# Engineering an antibody Fv against an early nodulin-like protein

The starting design was an antibody Fv seated mainly against the loops of an early nodulin-like protein from fabids. All structures and outcomes here were computed, and none was measured at the bench.

Target: MLLMMIMTAMIWNMAKAEEHFVGGGRQGWNPSNNLTKWSLNEHFHVNDWLFFGYDKLYFNVLEVNKTSYENCIDTGFIKNITRGGGRDVFLLTEAKTYYFISGGGFCQRGVKVAIDVNEHVAPAPQPTPHKGSNASNI

Starting design: VH: EVQLVQSGAEVKKPGASVKVSCKASGYSITDHAMHWVRQAPGQGLEWIGYIMIQYGIITYRRKFQGRVTMTADTSTSTVYMELSSLRSEDTAVYYCARVRSDEPGFAYWGQGTLVTVSS VL: DVQVTQSPSSLSASVGDRVTITCRSSQSLRHSEDTHLLSWYLHKPGKAPQLLIYEASNRASGVPDRFSGSGSGTDFTLTISSLQPEDFATYYCQQSLLGTFTFGQGTKVEIK

The two are predicted to dock like this:
Amino acid sequence: MLLMMIMTAMIWNMAKAEEHFVGGGRQGWNPSNNLTKWSLNEHFHVNDWLFFGYDKLYFNVLEVNKTSYENCIDTGFIKNITRGGGRDVFLLTEAKTYYFISGGGFCQRGVKVAIDVNEHVAPAPQPTPHKGSNASNI
Amino acid sequence: EVQLVQSGAEVKKPGASVKVSCKASGYSITDHAMHWVRQAPGQGLEWIGYIMIQYGIITYRRKFQGRVTMTADTSTSTVYMELSSLRSEDTAVYYCARVRSDEPGFAYWGQGTLVTVSS
Amino acid sequence: DVQVTQSPSSLSASVGDRVTITCRSSQSLRHSEDTHLLSWYLHKPGKAPQLLIYEASNRASGVPDRFSGSGSGTDFTLTISSLQPEDFATYYCQQSLLGTFTFGQGTKVEIK
Repeated sequence: MLLMMIMTAMIWNMAKAEEHFVGGGRQGWNPSNNLTKWSLNEHFHVNDWLFFGYDKLYFNVLEVNKTSYENCIDTGFIKNITRGGGRDVFLLTEAKTYYFISGGGFCQRGVKVAIDVNEHVAPAPQPTPHKGSNASNI
Repeated sequence: EVQLVQSGAEVKKPGASVKVSCKASGYSITDHAMHWVRQAPGQGLEWIGYIMIQYGIITYRRKFQGRVTMTADTSTSTVYMELSSLRSEDTAVYYCARVRSDEPGFAYWGQGTLVTVSS
Repeated sequence: DVQVTQSPSSLSASVGDRVTITCRSSQSLRHSEDTHLLSWYLHKPGKAPQLLIYEASNRASGVPDRFSGSGSGTDFTLTISSLQPEDFATYYCQQSLLGTFTFGQGTKVEIK
């Protein structure tokens, strides 16, 4: 019982939130990266972080709805993620699809991404375990 | 240290083309956009556009669209700006300029290239 | 098509004077909550332009503290607190919002 609870807690700690570098690198938010392909090859969970790295004179980061993502509308955004340093972070708090664009015409040039977030496997308060295994209750 | 050294003065006739070079040293031209700015006699500074080699982006101010071409040769660390169908109002000093990353504004400038368009 | 307009177009001043130049943008230059993409330059004939102020209010390296920038949104100001002989020049504001770049028409500061 106690040993399994300790193992479950250790497995949960090792499976903690990930940081995802958008576009696959520290300067990945740009039109030369296939951001859609990058996103489809990543696995996002609730409480993961996105990291947007970019040249701040040219790009920004806006959270938008699906319609604005599809049509590159930058005037009705949900949230301006941009902090002015060209290095922005975003916490994924919900299991849904998030949409991000760069304004000023760069969305039309491919600087946009859809992020499909799955449920975080909750830490099991639970006794089961094993390496690489399932959330146990728990 | 960052240095931008431009090609020498040019005299052209109306309707001709001019190609100005800007040789960069102290950094890789693939890492930073190169901008072009001009000043005609008695006029203010006028932004022409930029080339950003890393991302394959070239942007021209609308006024120059169709007459300006920017290219680069990474093997010689040189950026070029070509202006075609020259008119007398294109007589100006042409500058290449680069942003300093930690102080984002045009902190690095070439020495300027005088282009004179006269009959 | 972001336009920036300076005022005045020219002025005459004496050494020691306080000089104020304004720049007005056709749209907001706000990049983030605290960042505005406006720069100020000094330009003398026969020399390349010199960056004075970046992001509306930050002095570039090596620029004397008599130069200061302020403003937000669409309205920006360059102030020279005590004009020096080397400050007689033409001054330009410049917006750099999201990969577009536009200079103001310039303000010539001449000796009285």

Numbering runs sequentially along each chain. Binder residues are marked heavy or light, and unmarked residues belong to the target.

Heavy H35, heavy Y50 and heavy M52 surrounded Y58, while CDR-H3 rested on K56 and L57. Light E55 formed a salt bridge with K56, and CDR-L1 and CDR-L3 met around F59 and N60. Each trial modified the best design so far, called the incumbent.

## Trial 1

Heavy P104L replaced a CDR-H3 proline touching K56 and L57. Light L98I altered a CDR-L3 leucine lying against F59, N60, G103 and G104. By the model's reckoning, the variant bound about as well as the incumbent, which stayed.

Heavy L104 kept both partners, while light I98 exchanged G103 for Y58 and F106. The new hydrophobic packing was probably equivalent to the old.

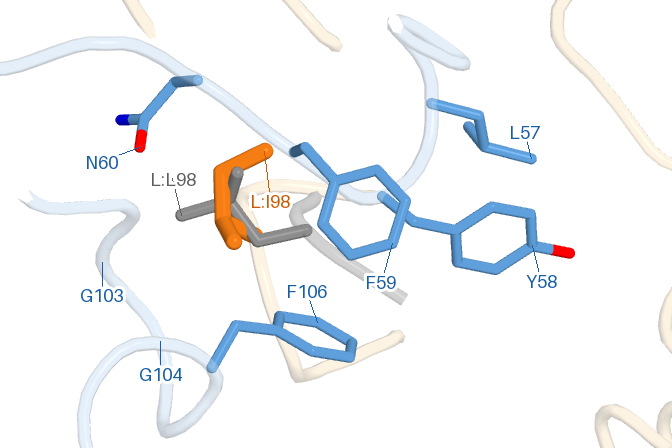
Light L98I near F59, N60 and G104, with the old side chain gray, the new one orange and target residues blue. Here and below, any dashes link polar atoms that lie close in one sampled model; a bond that most other predictions lack is treated as absent in the text.

## Trial 2

Heavy Q54K changed a CDR-H2 residue grazing S32. Light H31Y replaced a CDR-L1 histidine that touched K56, N60 and T82 and hydrogen-bonded to the K56 and F59 backbones. With both in place, the binder was predicted to outbind the incumbent, and succeeded it.

Light Y31 kept those interactions, adding contact with G84 and a backbone hydrogen bond to N80. Heavy K54 still only grazed S32, so the larger ring seemed the likelier contributor, though neither substitution was tried alone.

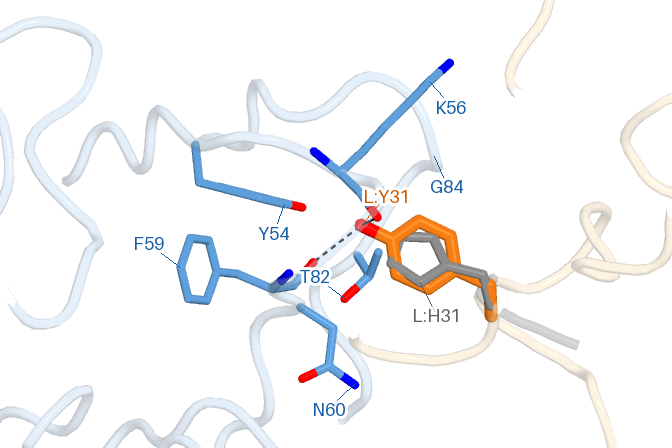
Light H31Y near K56, F59, N60, T82 and G84.

## Trial 3

Light S32Y enlarged a serine resting on T82 and R83, and light L98V shortened the leucine beside F59 and N60. The variant was predicted to bind far less tightly than the incumbent and was discarded.

It could not be placed reliably on the target. Crowding by tyrosine or the shorter reach of valine may have been responsible.

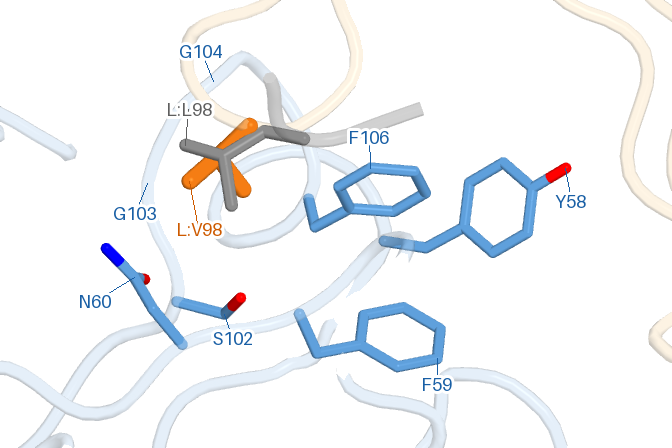
Light L98V near F59, N60, G103 and G104.

## Trial 4

Heavy Y50H and heavy Y55L replaced two CDR-H2 tyrosines, the first touching Y58 and the second N30, P31 and F59. The pair left predicted binding essentially unchanged and was not kept.

Heavy H50 added a hydrogen bond to Y58, while heavy L55 gave up N30 and P31 for Y58. Gains and losses plausibly cancelled.

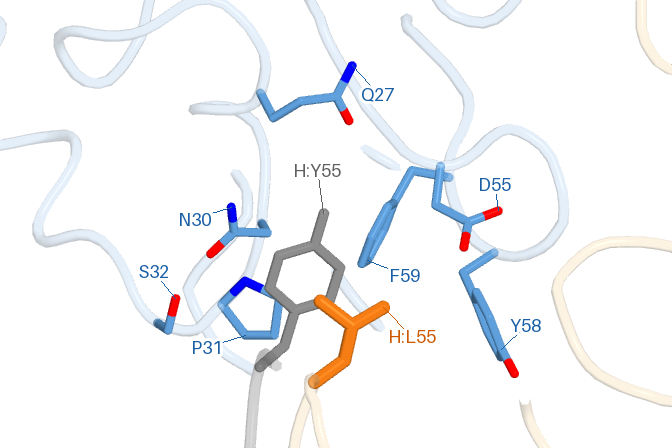
Heavy Y55L near N30, P31, Y58 and F59.

## Trial 5

Heavy K54S removed the lysine grazing S32, and light E33D shortened a glutamate with no lasting target contact. In the model, the variant looked like a worse binder than the incumbent and was dropped.

Contacts at both positions stayed as they were, leaving the decline unexplained.

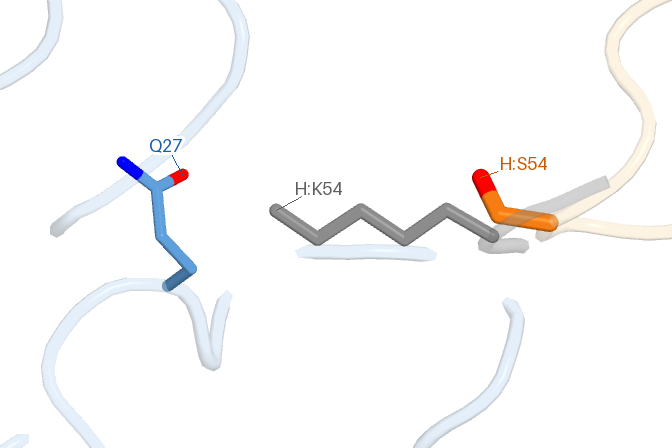
Heavy K54S near Q27.

## Trial 6

Heavy P104S replaced the proline on L57, and light L98G removed the side chain against F59, N60, G103 and G104. The model judged this variant a weaker binder, so the incumbent stood.

Heavy S104 merely brushed L57, light G98 scarcely reached G104, and heavy Y50 left Y58. Reduced hydrophobic burial was the likely cost.

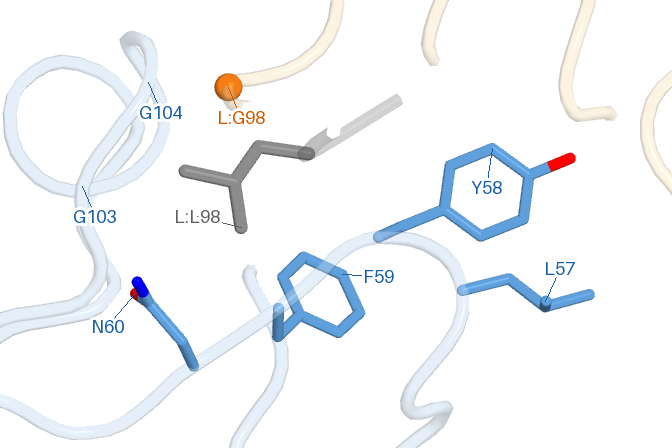
Light L98G near F59, N60, G103 and G104.

## Trial 7

Heavy P104W replaced the same proline on L57. Light Y31W replaced the tyrosine bonded to the K56 and F59 backbones. With both in place, the binder was predicted to fall far short of the incumbent, which remained.

The pose shifted, and heavy W104 met K56 instead of L57. Light W31 kept its backbone bond to N80 but lost those to K56 and F59. The site apparently could not accommodate both bulky indoles in the original orientation.

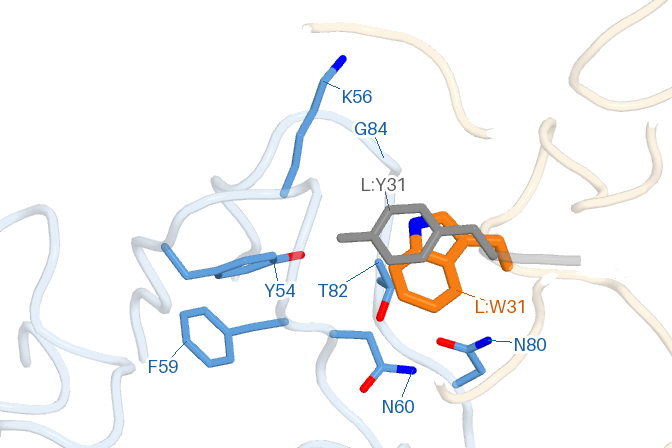
Light Y31W near K56, F59, N60, N80 and T82.

## Trial 8

Light Y31H restored histidine where tyrosine spanned K56, N60, T82 and G84, and light S32E replaced the serine on T82 and R83. Computed binding was weaker than the incumbent's, and the pair was rejected.

Light H31 touched only T82, while light E32 lay against R83 and G84. Histidine had made hydrogen bonds in the starting design, so the neighbouring glutamate may have displaced the loop.

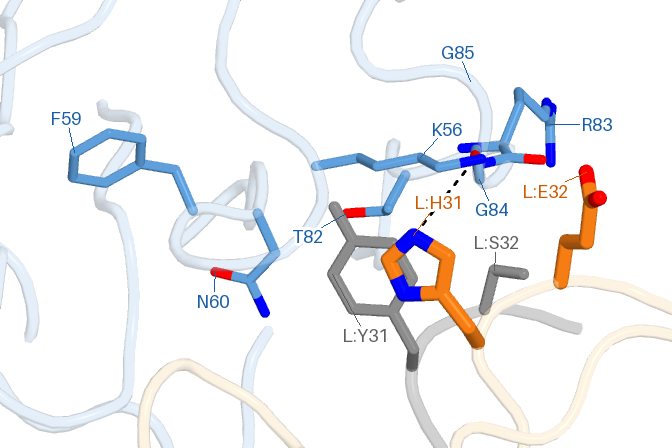
Light Y31H and light S32E near T82, R83 and G84.

## Trial 9

Heavy I57D replaced a CDR-H2 isoleucine on P31 and F106, and light Y31D replaced the tyrosine bonded to K56, F59 and N80. Together they greatly weakened predicted binding and were discarded.

No dependable bound arrangement emerged. Aspartate, short and costly to bury, probably could not reproduce the packing at one or both sites.

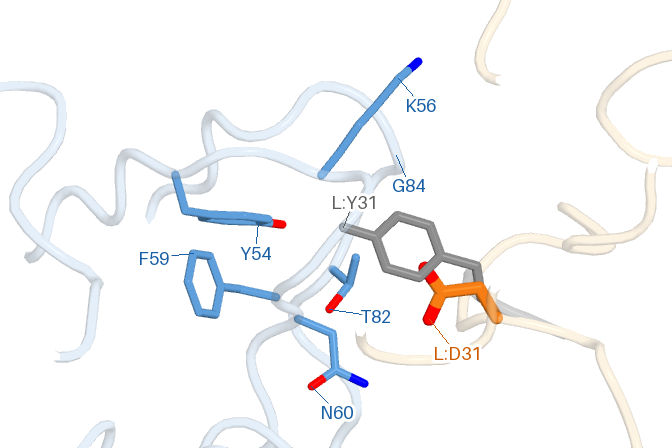
Light Y31D near K56, F59, N60 and T82.

## Trial 10

Light Y31M replaced that same hydrogen-bonding tyrosine, and light S32E again changed the serine on T82 and R83. The modelled variant looked like a poorer binder than the incumbent and was dropped.

Light E32 formed a salt bridge with R83, but light M31 touched only T82 and G84. The charge pair apparently did not repay the lost hydrogen bonds and ring packing.

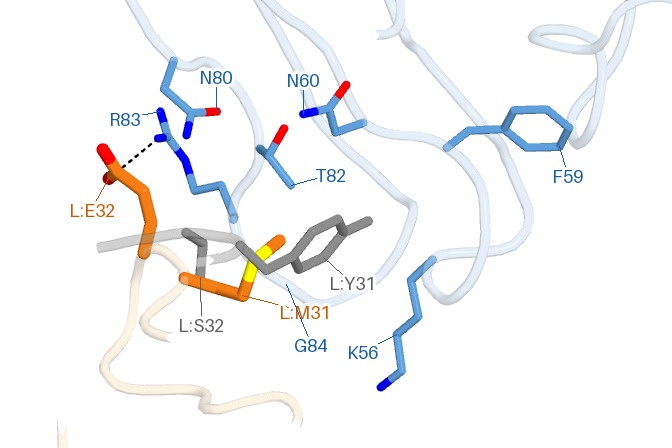
Light Y31M and light S32E near F59, T82, R83 and G84.

## Trial 11

Heavy I57V trimmed the isoleucine on P31 and F106, and heavy R100Y replaced a CDR-H3 arginine lacking a stable target partner. By the model's reckoning, the variant was a stronger binder, and it became the incumbent.

Heavy V57 retained only F106, and heavy Y100 made no persistent contact. The interface offered no clear explanation for the gain.

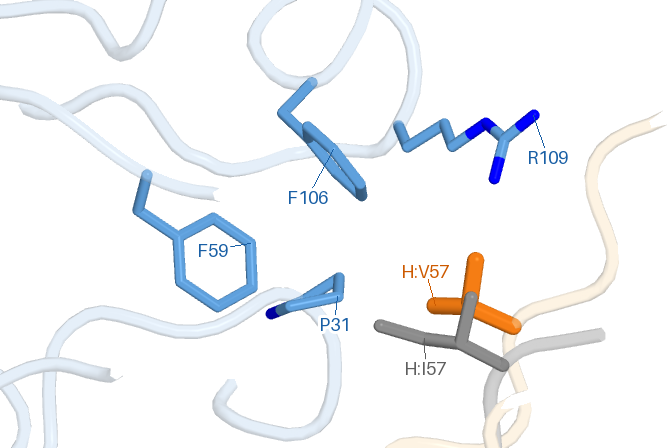
Heavy I57V near P31, F59, F106 and R109.

## Trial 12

Heavy I58E changed a CDR-H2 residue grazing R109, and light L98G again removed the leucine on F59, N60, G103 and G104. With these in place, the binder was predicted to underperform the incumbent, which stayed.

Heavy E58 gained a backbone hydrogen bond to R109, but light G98 only skimmed G104. As in trial 6, lost leucine packing was the probable cause.

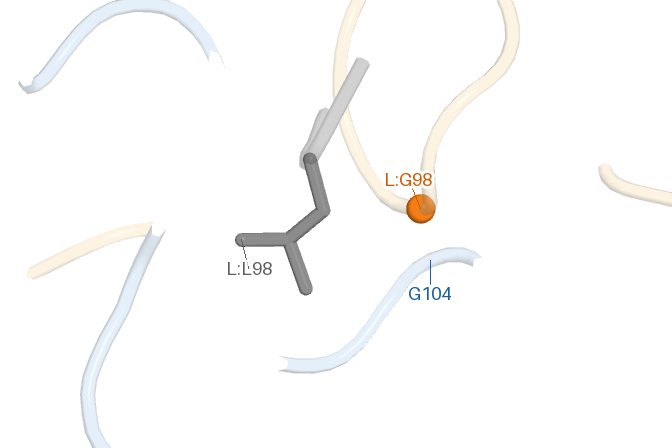
Light L98G near G104, with the old binder superimposed on the new pose.

## Trial 13

Heavy T59D replaced a CDR-H2 threonine hydrogen-bonded to R109, and light L98F enlarged the leucine beside F59 and N60. The variant was expected to bind much less tightly than the incumbent and was rejected.

Heavy D59 formed a salt bridge with R109, while light F98 lost F59 but kept its other partners. Poor ring fit or the cost of desolvating aspartate may have mattered, but the contacts hardly explained so large a fall.

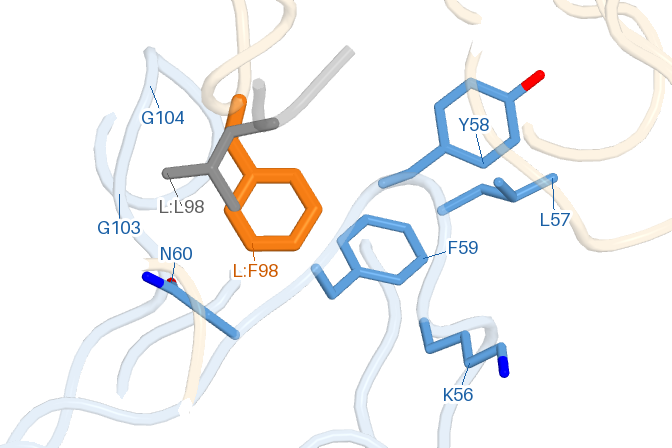
Light L98F near F59, N60, G103 and G104.

## Trial 14

Heavy S28N in CDR-H1 and heavy G105P in CDR-H3 changed residues that did not consistently touch the target. The pair strengthened predicted binding and was carried forward.

Neither new residue engaged the target. Elsewhere, heavy Y55 gained packing and a hydrogen bond with D55, and heavy Y100 reached L57, although light Y31 lost its bond to the K56 backbone. Proline may have stiffened CDR-H3 in a useful shape, but its contribution was not isolated.

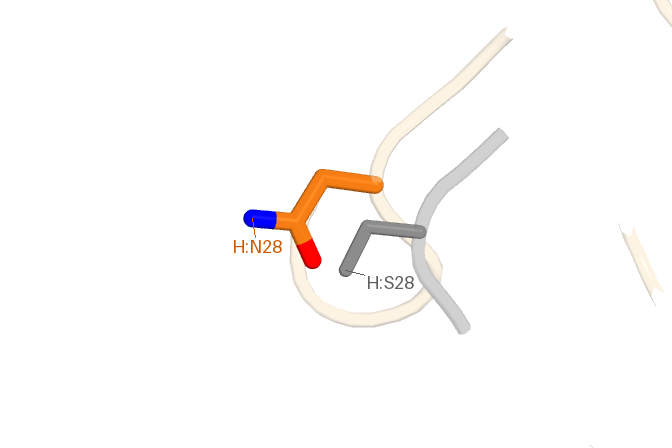
Heavy S28N, with no target residue near enough to be drawn.

## Trial 15

Light S32A removed the hydroxyl from the serine on T82 and R83, and light L97I altered a CDR-L3 leucine grazing L57. In the model, the variant looked neither better nor worse than the incumbent, which remained.

Both positions kept their contacts, suggesting that the serine's small size mattered more than its hydroxyl.

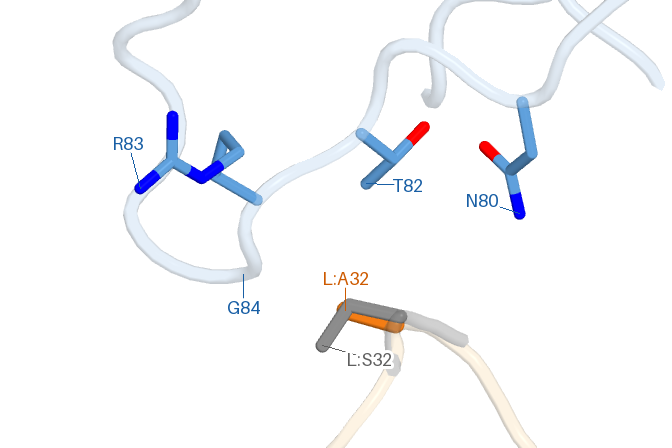
Light S32A near N80, T82, R83 and G84.

## Trial 16

Heavy Y100D replaced the tyrosine resting on L57, and light L97F enlarged the leucine grazing that same residue. The model rated the variant about as good a binder as the incumbent, and it was not adopted.

Heavy D100 lost L57, which light F97 still only brushed. Heavy D102 lost a salt bridge to K56, but heavy S101 gained a backbone hydrogen bond there and heavy P104 settled onto L57. The loop seemingly compensated by redistributing its contacts.

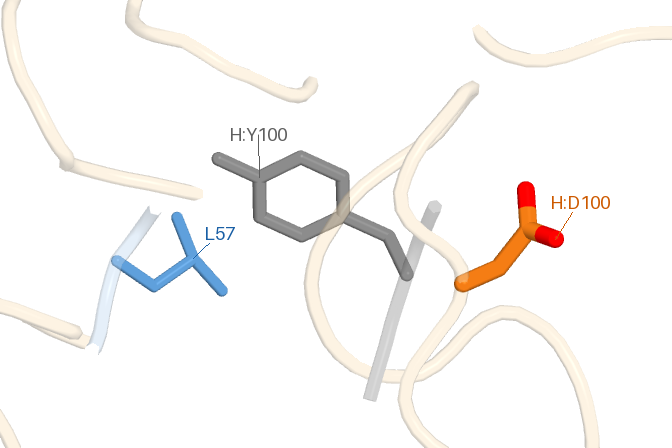
Heavy Y100D near L57.

## The resulting design

The best design came from trial 14 and was predicted to bind far better than the start. It carried heavy S28N, heavy Q54K, heavy I57V, heavy R100Y, heavy G105P and light H31Y.

Final design: VH: EVQLVQSGAEVKKPGASVKVSCKASGYNITDHAMHWVRQAPGQGLEWIGYIMIKYGVITYRRKFQGRVTMTADTSTSTVYMELSSLRSEDTAVYYCARVYSDEPPFAYWGQGTLVTVSS VL: DVQVTQSPSSLSASVGDRVTITCRSSQSLRYSEDTHLLSWYLHKPGKAPQLLIYEASNRASGVPDRFSGSGSGTDFTLTISSLQPEDFATYYCQQSLLGTFTFGQGTKVEIK

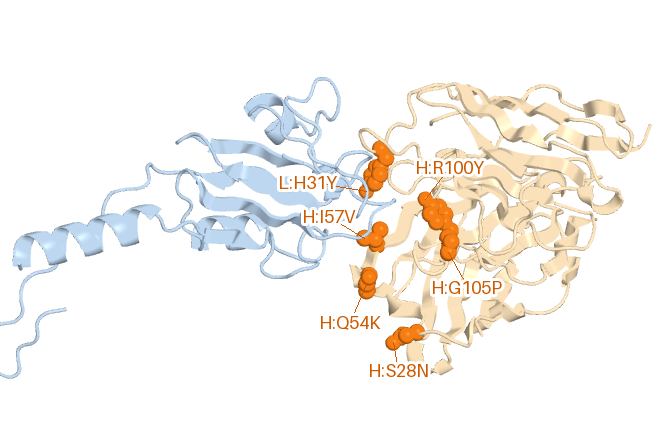
The final complex, with the target pale blue, the binder pale orange and side chains differing from the start as orange spheres.

The predictions favored a binder that enclosed the target loop from D55 to N60. Heavy A33, heavy Y50 and heavy M52 cradled Y58, and heavy H35 hydrogen-bonded to it. Complementary charges lay alongside, with heavy K54 pairing with D55, and heavy D102 and light E55 with K56. Hydrophobic heavy V57 covered P31 and F106, while neutral, polar heavy T59 bonded to R109.

On the light chain, the predictions favored tyrosine at light 31, for ring packing and hydrogen bonds to the target backbone, with a small neighbour such as serine or alanine at light 32. Leucine or isoleucine suited light 98, against F59 and N60.

Because substitutions came in pairs, individual preferences remained inferences. The changes to avoid appeared to be replacing light Y31, enlarging light S32, shrinking light L98 or making it aromatic, and giving up close packing in exchange for a salt bridge to R83 or R109.